# Seventeen rounds on a three-helix minibinder

The target is a carboxypeptidase regulatory-like domain-containing protein from an unclassified Ignavibacteriota bacterium.

Target sequence: MEYKMKKITIIALVALMGLMSSYKVSEAQFFGVVLSLTGYVVDSDTKEPIAMRVEAFDNKGNRIYYGRTKSENDGYYFITGLKPGAKYTVKLSDNERYADKEEKISMPEVKEYEEIKRDFLVEDKVETAHPGK

Starting binder sequence: DEYTEEDFEQMMGIVIELANQLTAALIELEKNGGSDESLKKTAFILVRAIIRLLKLVRKKIKKLPNSEEAQKEIEQYLKIAKNIEKQLEAEFQN

Backbone model:
Amino acid sequence: MEYKMKKITIIALVALMGLMSSYKVSEAQFFGVVLSLTGYVVDSDTKEPIAMRVEAFDNKGNRIYYGRTKSENDGYYFITGLKPGAKYTVKLSDNERYADKEEKISMPEVKEYEEIKRDFLVEDKVETAHPGK
Amino acid sequence: DEYTEEDFEQMMGIVIELANQLTAALIELEKNGGSDESLKKTAFILVRAIIRLLKLVRKKIKKLPNSEEAQKEIEQYLKIAKNIEKQLEAEFQN
């Protein structure tokens, strides 16, 4: 049997794009494939979810994302608008108990949308100050 | 959290690009007779990413001045995107 996508589905998608195209997006760019980076910010030892500020920067230092994780959402983050093969810096900050963290992330060279899973393990400042260490 | 009109424009540009990729995936599925399970998964991932991003925009746009009209437009886009997800579930279901 030949499979056919219903015209109603395609028409709804075209209508959505048409409605959004009337909105002025002066910095809008068609990048080709877009990727997302997602995962959880957790304590490196206990794996408990940690609330932190999450920022992402492109290779020119421009901030392309910022937000905050929450314990109520298991430390979940979702960064999108990333290009295949590009490098980004992710910075975790603004928690009194946990050390700031900065990691460089290289996106894979792929030809279709993917969500790249990456958990960030953060270090408790109190545990690094153990007596006798 | 600081949310600017530039951030909003950037997020909407990404939504549009994800919608373009979803369209391309659906067209390719039709050409292949709808039997490509990887493309079906890609289509679901894309429509759900569009919905997640629109929900984030809805939450953040309230912080912009004079955003009432854009808020109404985002609600409309979100309604359409959720309907597309529902249609894909019906078409690709088991």

Every structure here, and every verdict on binding, was computed by scoring interfaces from a structure prediction model; nothing was measured in the lab.

## Round 1: aspartate 1 to serine

Q: Asp1 sits in the loop at the binder's start, with only slight contact to the target's Tyr66. What does the mutation to serine do?

A: Predicted binding is reduced. The model no longer places the binder confidently, so there are no new contacts to compare. Serine is smaller and uncharged, and losing the negative charge may matter, but so faint a contact hardly explains the result. Asp1 stays.

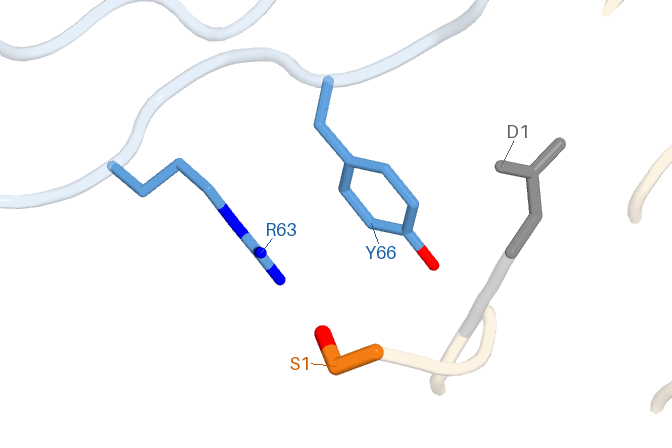
Aspartate 1 to serine, with the old side chain in gray, the new one in orange and the target's Arg63 and Tyr66 in blue. Dashes in these pictures mark polar contacts in a single prediction; some don't hold up in repeat predictions, and the text doesn't count them.

## Round 2: glutamate 17 to aspartate

Q: Glu17, on helix 1, lies at the edge of a target stretch running from Phe30 to Val34. Does a shorter side chain with the same charge serve as well?

A: It underperforms the parent sequence in silico, and again the model finds no placement it trusts. As the charge is unchanged, the likeliest reason is reach: aspartate is one carbon shorter. The glutamate is kept.

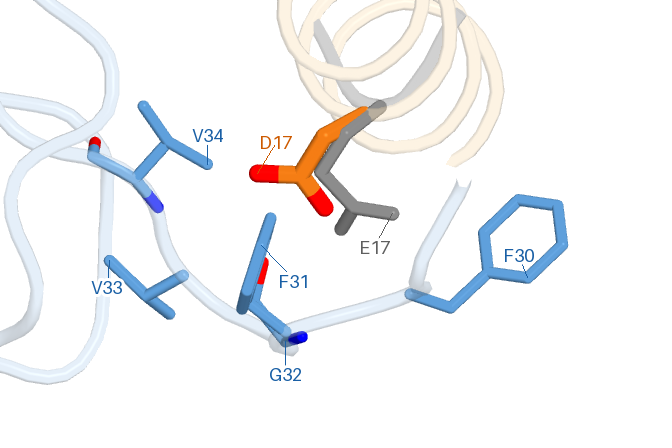
Glutamate 17 to aspartate, near the target's Phe30, Phe31, Gly32, Val33 and Val34.

## Round 3: phenylalanine 8 to alanine

Q: Phe8, near the start of helix 1, rests against the target's Tyr23. What happens when the ring is cut back to a methyl group?

A: Binding is predicted to be weaker, and the confident pose is lost. Alanine has neither the size nor the aromatic surface to replace phenylalanine against a tyrosine, which probably accounts for the drop. Phe8 remains in the parent sequence.

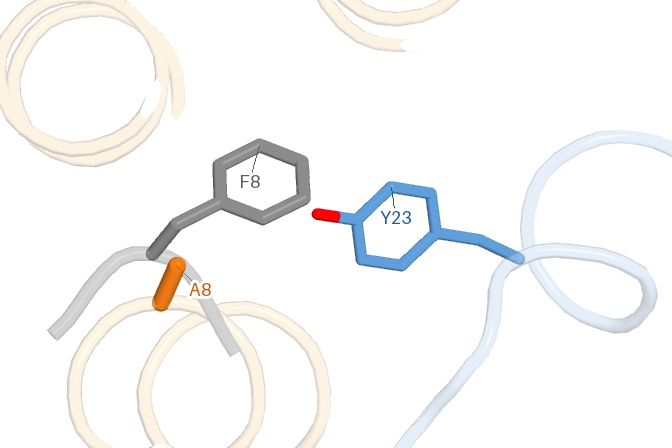
Phenylalanine 8 to alanine, beside the target's Tyr23.

## Round 4: isoleucine 16 to leucine and glutamine 87 to isoleucine

Q: Ile16 on helix 1 touches the target's Met20, while Gln87 on helix 3 hydrogen-bonds to the target's Thr9. How does the design fare with both mutations?

A: The double mutant is predicted to bind less well, without a confident pose. Isoleucine cannot make the hydrogen bond that glutamine made, a plausible cost, whereas leucine is as greasy as the residue it replaces. The two were not tested apart, so the blame can't be assigned. Neither is kept.

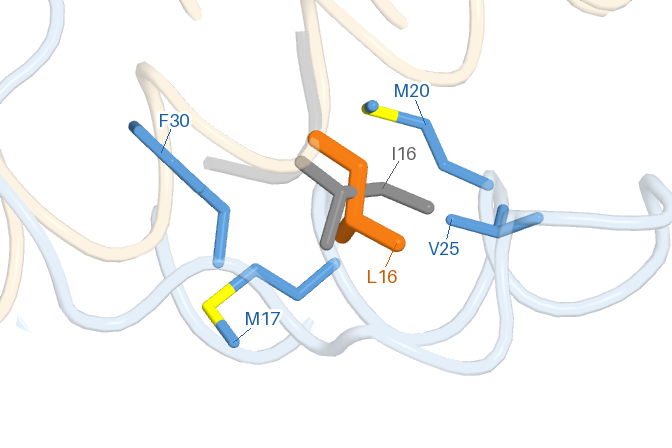
Isoleucine 16 to leucine, near the target's Met17, Met20, Val25 and Phe30.

## Round 5: isoleucine 45 to lysine

Q: Ile45, on helix 2, packs against the target's Tyr113 and Glu115. Can a long, positively charged side chain take its place?

A: Predicted binding improves by a large margin. Lys45 touches the same two residues, and its positive charge probably suits Glu115 better than a purely greasy side chain. The whole pose shifts too: the binder's Tyr3 and Met11 now meet the target's Tyr66, and Glu17 forms a salt bridge with Lys83, while Met12, Ala19 and Leu22 lose contacts. Lys45 joins the parent sequence.

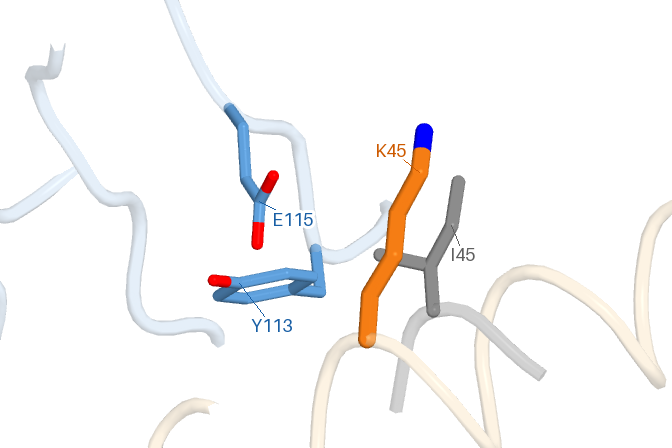
Isoleucine 45 to lysine, beside the target's Tyr113 and Glu115.

## Round 6: lysine 45 to leucine

Q: Was it the length of Lys45 that mattered, or its charge? Leucine offers a greasy alternative at the same position.

A: The leucine variant scores below its parent. It still packs on the target's Tyr113 and Glu115, so contact alone does not explain the difference. What disappears is the positive charge beside a glutamate, which fits the previous round. Lys45 stays.

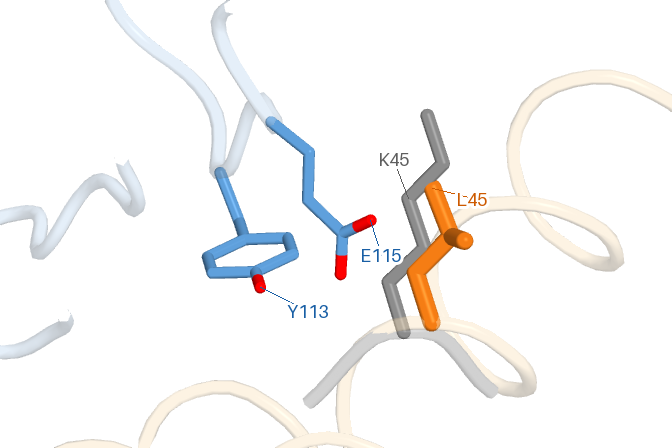
Lysine 45 to leucine, beside the target's Tyr113 and Glu115.

## Round 7: tyrosine 77 to isoleucine

Q: Tyr77, on helix 3, now lies against the target's Ile10. Is its aromatic ring needed there?

A: Predicted binding is essentially unchanged. Ile77 packs on the target's Leu16, Leu19 and Met20 instead, and the binder's Leu26 and Leu29 pick up contacts as the pose moves. This greasy surface appears to accept either hydrophobic side chain. With no gain, the parent sequence keeps its tyrosine.

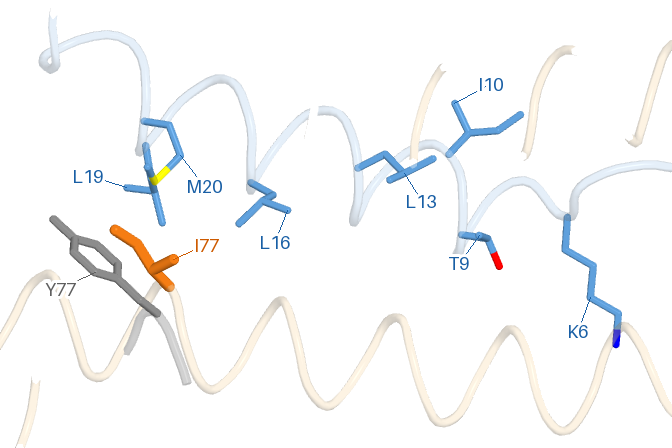
Tyrosine 77 to isoleucine, with the target's Lys6, Thr9, Ile10, Leu13, Leu16, Leu19 and Met20.

## Round 8: proline 65 to methionine

Q: Pro65 belongs to the loop between helices 2 and 3 and has no steady contact with the target. Is it free to change?

A: No: the mutant is predicted to bind far worse. Methionine touches nothing on the target either, but contacts elsewhere go, including those of the binder's Tyr3 and Met11 with Tyr66 and of Lys45 with Glu115. Proline is unusually rigid, so the loop's shape may be what suffers, though the contacts cannot prove it. Pro65 is retained.

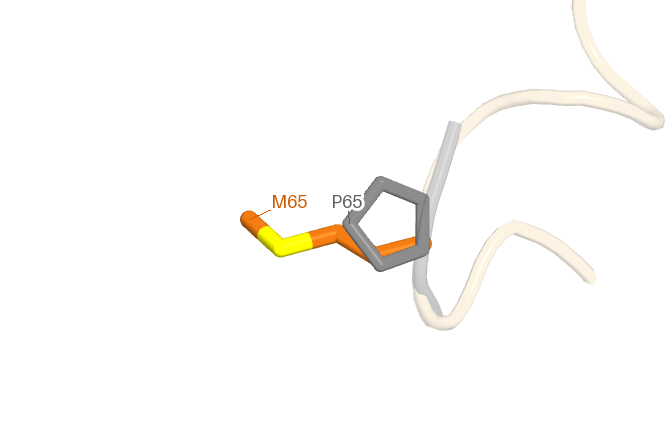
Proline 65 to methionine, in a loop with no target residue close enough to draw.

## Round 9: methionine 11 to serine and leucine 46 to tyrosine

Q: Met11 on helix 1 packs on the target's Tyr66, and Leu46 on helix 2 packs on Tyr113. What comes of making one smaller and polar and the other aromatic?

A: The pair performs about the same as the parent in silico. Ser11 loses its contact, while Tyr46 keeps the one with Tyr113, a natural partner for another aromatic ring. Gln21 swaps its contacts with Val33 and Val34 for a hydrogen bond to the backbone of Gly32. Gains and losses may simply cancel, and neither mutation is carried forward.

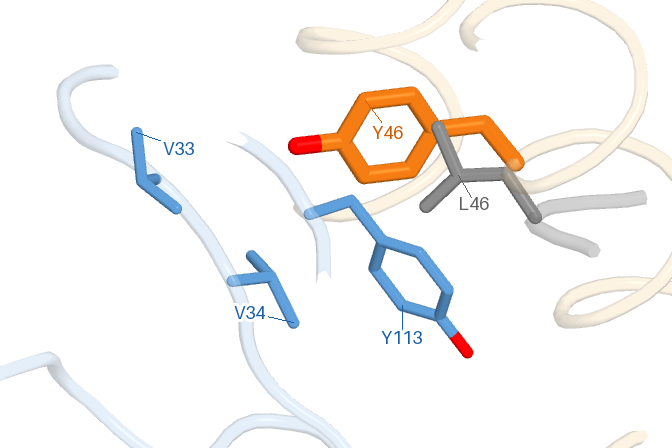
Leucine 46 to tyrosine, near the target's Val33, Val34 and Tyr113.

## Round 10: glutamine 10 to arginine

Q: Gln10, on helix 1, packs on the target's Ile64. What does a longer, charged side chain do here?

A: It outperforms the parent sequence in silico. Arg10 reaches the target's Asn62, packing on it and hydrogen-bonding to it; arginine's length and polarity suit that neighbor. The gain comes despite lost contacts at Met11 and Gln21. Arg10 is adopted alongside Lys45.

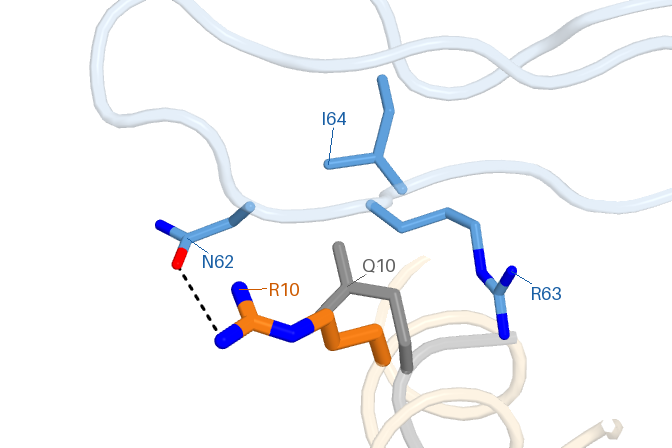
Glutamine 10 to arginine, near the target's Asn62, Arg63 and Ile64.

## Round 11: alanine 19 to leucine and alanine 49 to phenylalanine

Q: Ala19 on helix 1 has no steady target contact, and Ala49 on helix 2 packs on Phe78. Do two larger hydrophobic residues help?

A: Predicted binding falls sharply, even though contacts are added. Leu19 reaches the target's Leu16, Met17 and Met20, and Phe49 touches both Phe78 and Tyr113. Yet Arg10 loses Asn62 and Ile14 loses Thr80, so the extra bulk may push the helices out of place. Which residue does the harm is unresolved. Both alanines stay.

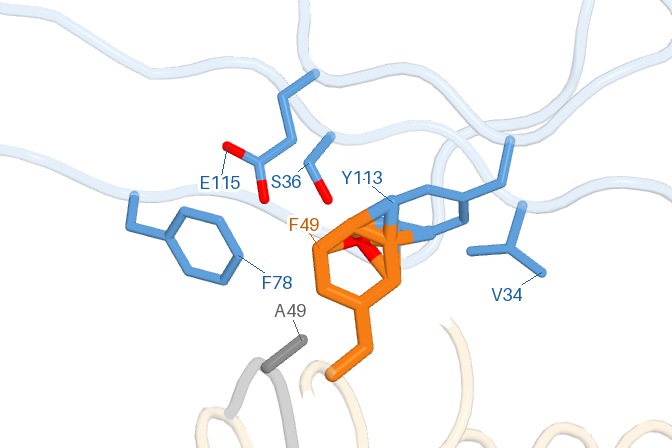
Alanine 49 to phenylalanine, near the target's Val34, Ser36, Phe78, Tyr113 and Glu115.

## Round 12: arginine 52 to lysine and leucine 56 to histidine

Q: On helix 2, Arg52 hydrogen-bonds to the target's Tyr76 and packs on Phe78, while Leu56 packs on Tyr65 and Gly67. How do a like-charged swap and a polar one work together?

A: The outcome is level with the parent. Lys52 preserves both contacts, as its matching charge might suggest, and His56 keeps Tyr65 while adding a hydrogen bond to the backbone of Tyr66. Arg10, however, trades Asn62 for the backbone of Arg63. The parent sequence is left as it was.

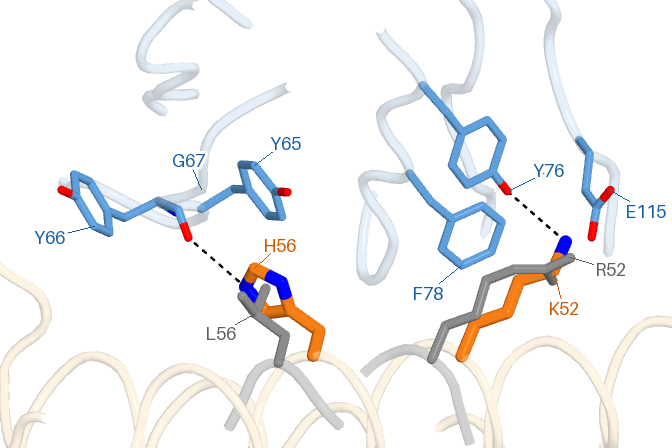
Arginine 52 to lysine and leucine 56 to histidine, with the target's Tyr65, Tyr66, Gly67, Tyr76, Phe78 and Glu115.

## Round 13: lysine 45 to isoleucine and leucine 46 to tyrosine

Q: Isoleucine returns at position 45, this time with tyrosine next to it at 46. Can the aromatic neighbor make up for the missing lysine?

A: It does not: this variant is predicted to be far worse, with no confident pose. Losing the positive charge near the target's Glu115 is a likely contributor, in line with the leucine result. Still, the mutations came as a pair, so their shares remain unknown. Lys45 and Leu46 both stay.

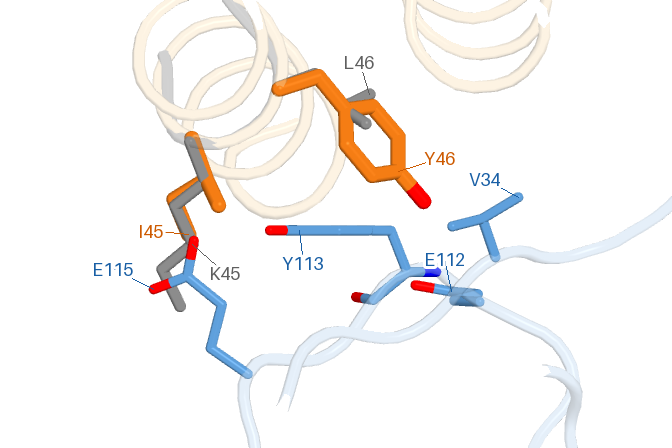
Lysine 45 to isoleucine and leucine 46 to tyrosine, near the target's Val34, Glu112, Tyr113 and Glu115.

## Round 14: arginine 10 to tyrosine and threonine 23 to valine

Q: Arg10 holds the target's Asn62, and Thr23, also on helix 1, packs on Leu13. What if an aromatic and a small greasy residue replace them?

A: The computed result is a steep loss. Tyr10 packs on the target's Phe30 and Ile64 but gives up Asn62, and Val23 has no steady contact. Glu17 also loses its salt bridge with Lys83. Giving up arginine's charge and hydrogen bond could explain part of this, though the pair can't be separated. Arg10 and Thr23 remain.

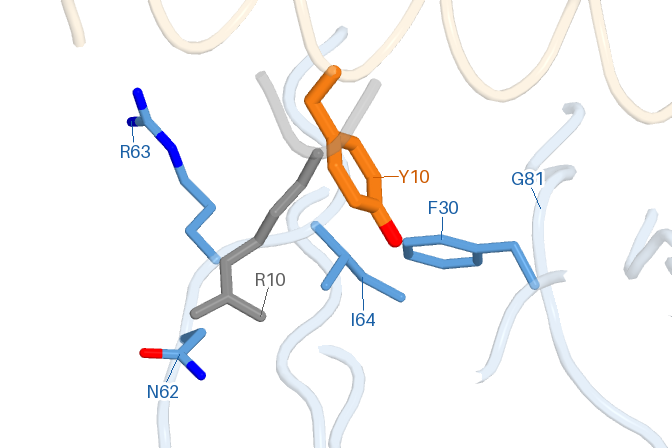
Arginine 10 to tyrosine, with the target's Phe30, Asn62, Arg63, Ile64 and Gly81.

## Round 15: lysine 60 to methionine

Q: Lys60, late in helix 2, packs on the target's Tyr66. Would an uncharged side chain of similar length do the same job?

A: This mutant ranks below the parent. Met60 makes no steady contact, and the backbone hydrogen bond from Asp1 to Tyr66 disappears as well. A charged end probably suits this polar edge better than a greasy one. Lys60 is kept.

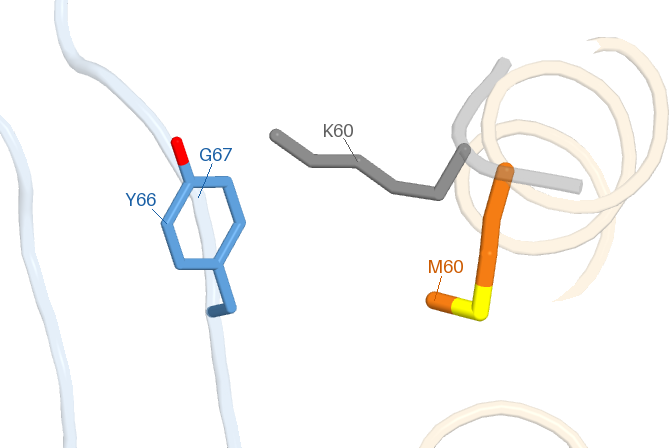
Lysine 60 to methionine, near the target's Tyr66 and Gly67.

## Round 16: leucine 56 to histidine and lysine 60 to glutamate

Q: Histidine appears at position 56 again, now with a reversal of charge at position 60. What does this combination do?

A: Predicted binding improves. His56 again packs on Tyr65 and hydrogen-bonds to the backbone of Tyr66, while Glu60 still packs on Tyr66. A negative charge may be welcome here, with the target's Arg68 nearby. Elsewhere, Ile16 gains Met17 and Phe30, although Arg10 loses Asn62. The pair shares the credit, and both mutations enter the parent sequence.

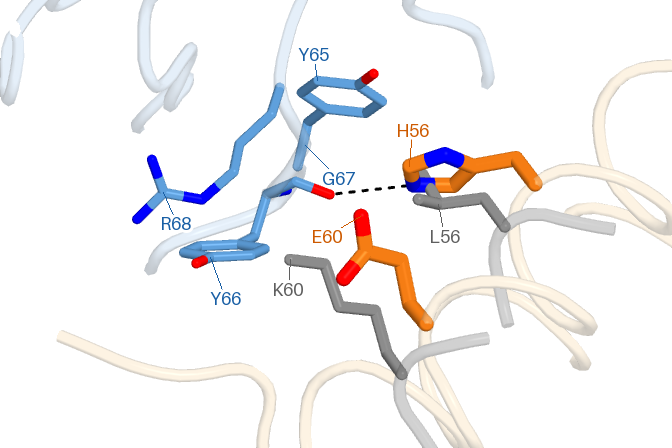
Leucine 56 to histidine and lysine 60 to glutamate, near the target's Tyr65, Tyr66, Gly67 and Arg68.

## Round 17: glutamate 2 to aspartate

Q: Glu2, in the opening loop, makes a hydrogen bond to the target's Arg63 through its own backbone. Does shortening the side chain matter?

A: There is no real change in predicted binding. Asp2 makes the same backbone hydrogen bond, which does not depend on the side chain, and the charge is the same. Glu2 stays.

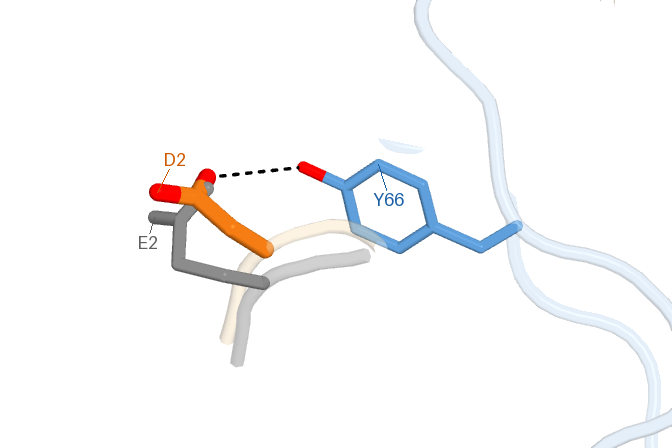
Glutamate 2 to aspartate, near the target's Tyr66.

## The best design

The best design is the parent sequence left by round 16, with arginine 10, lysine 45, histidine 56 and glutamate 60. It is predicted to bind far better than the start.

Final binder sequence: DEYTEEDFERMMGIVIELANQLTAALIELEKNGGSDESLKKTAFKLVRAIIRLLKHVRKEIKKLPNSEEAQKEIEQYLKIAKNIEKQLEAEFQN

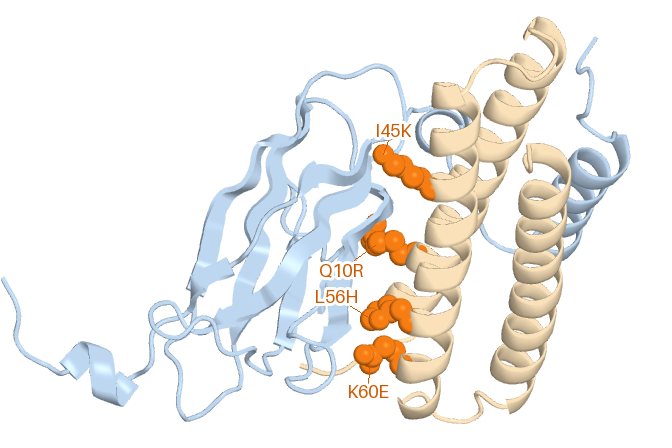
The whole final complex, with the target pale blue, the binder pale orange and the changed side chains as orange spheres.

## What this target wants from a binder

The predictions favor a greasy face on helix 1, fringed with charge. Phe8 meets the target's Tyr23 and should stay large and aromatic; alanine fails there. Met12, Val15, Ile16 and Leu22 cover Leu13, Met17 and Met20, and hydrophobic side chains look right for them. At the edge, Glu17 pairs with Lys83, and even aspartate is a poor substitute.

Position 45 gives the clearest lesson. Facing Tyr113 and Glu115, it favors lysine: isoleucine and leucine both do worse alone, and isoleucine fails again beside Tyr46. Position 10 favors arginine over glutamine, near Asn62 and Arg63. Tyrosine did badly there, but only together with a change at Thr23.

Late in helix 2, by Tyr65 and Tyr66, histidine 56 with glutamate 60 is favored as a pair. Histidine brought no gain when it came with Lys52, so Glu60 may matter more, but neither was tried alone. Methionine at 60 is best avoided. Position 52 seems to need a positive charge that can reach Tyr76 and Phe78, and lysine looks tolerable in place of arginine.

On helix 3, position 77 accepts tyrosine or isoleucine against the target's greasy helix, while Gln87 offers Thr9 a hydrogen bond that seems worth keeping.

Two cautions remain. More contact is not always better: enlarging Ala19 and Ala49 together added contacts and still lost heavily. And a residue that never touches the target can matter, as Pro65 shows.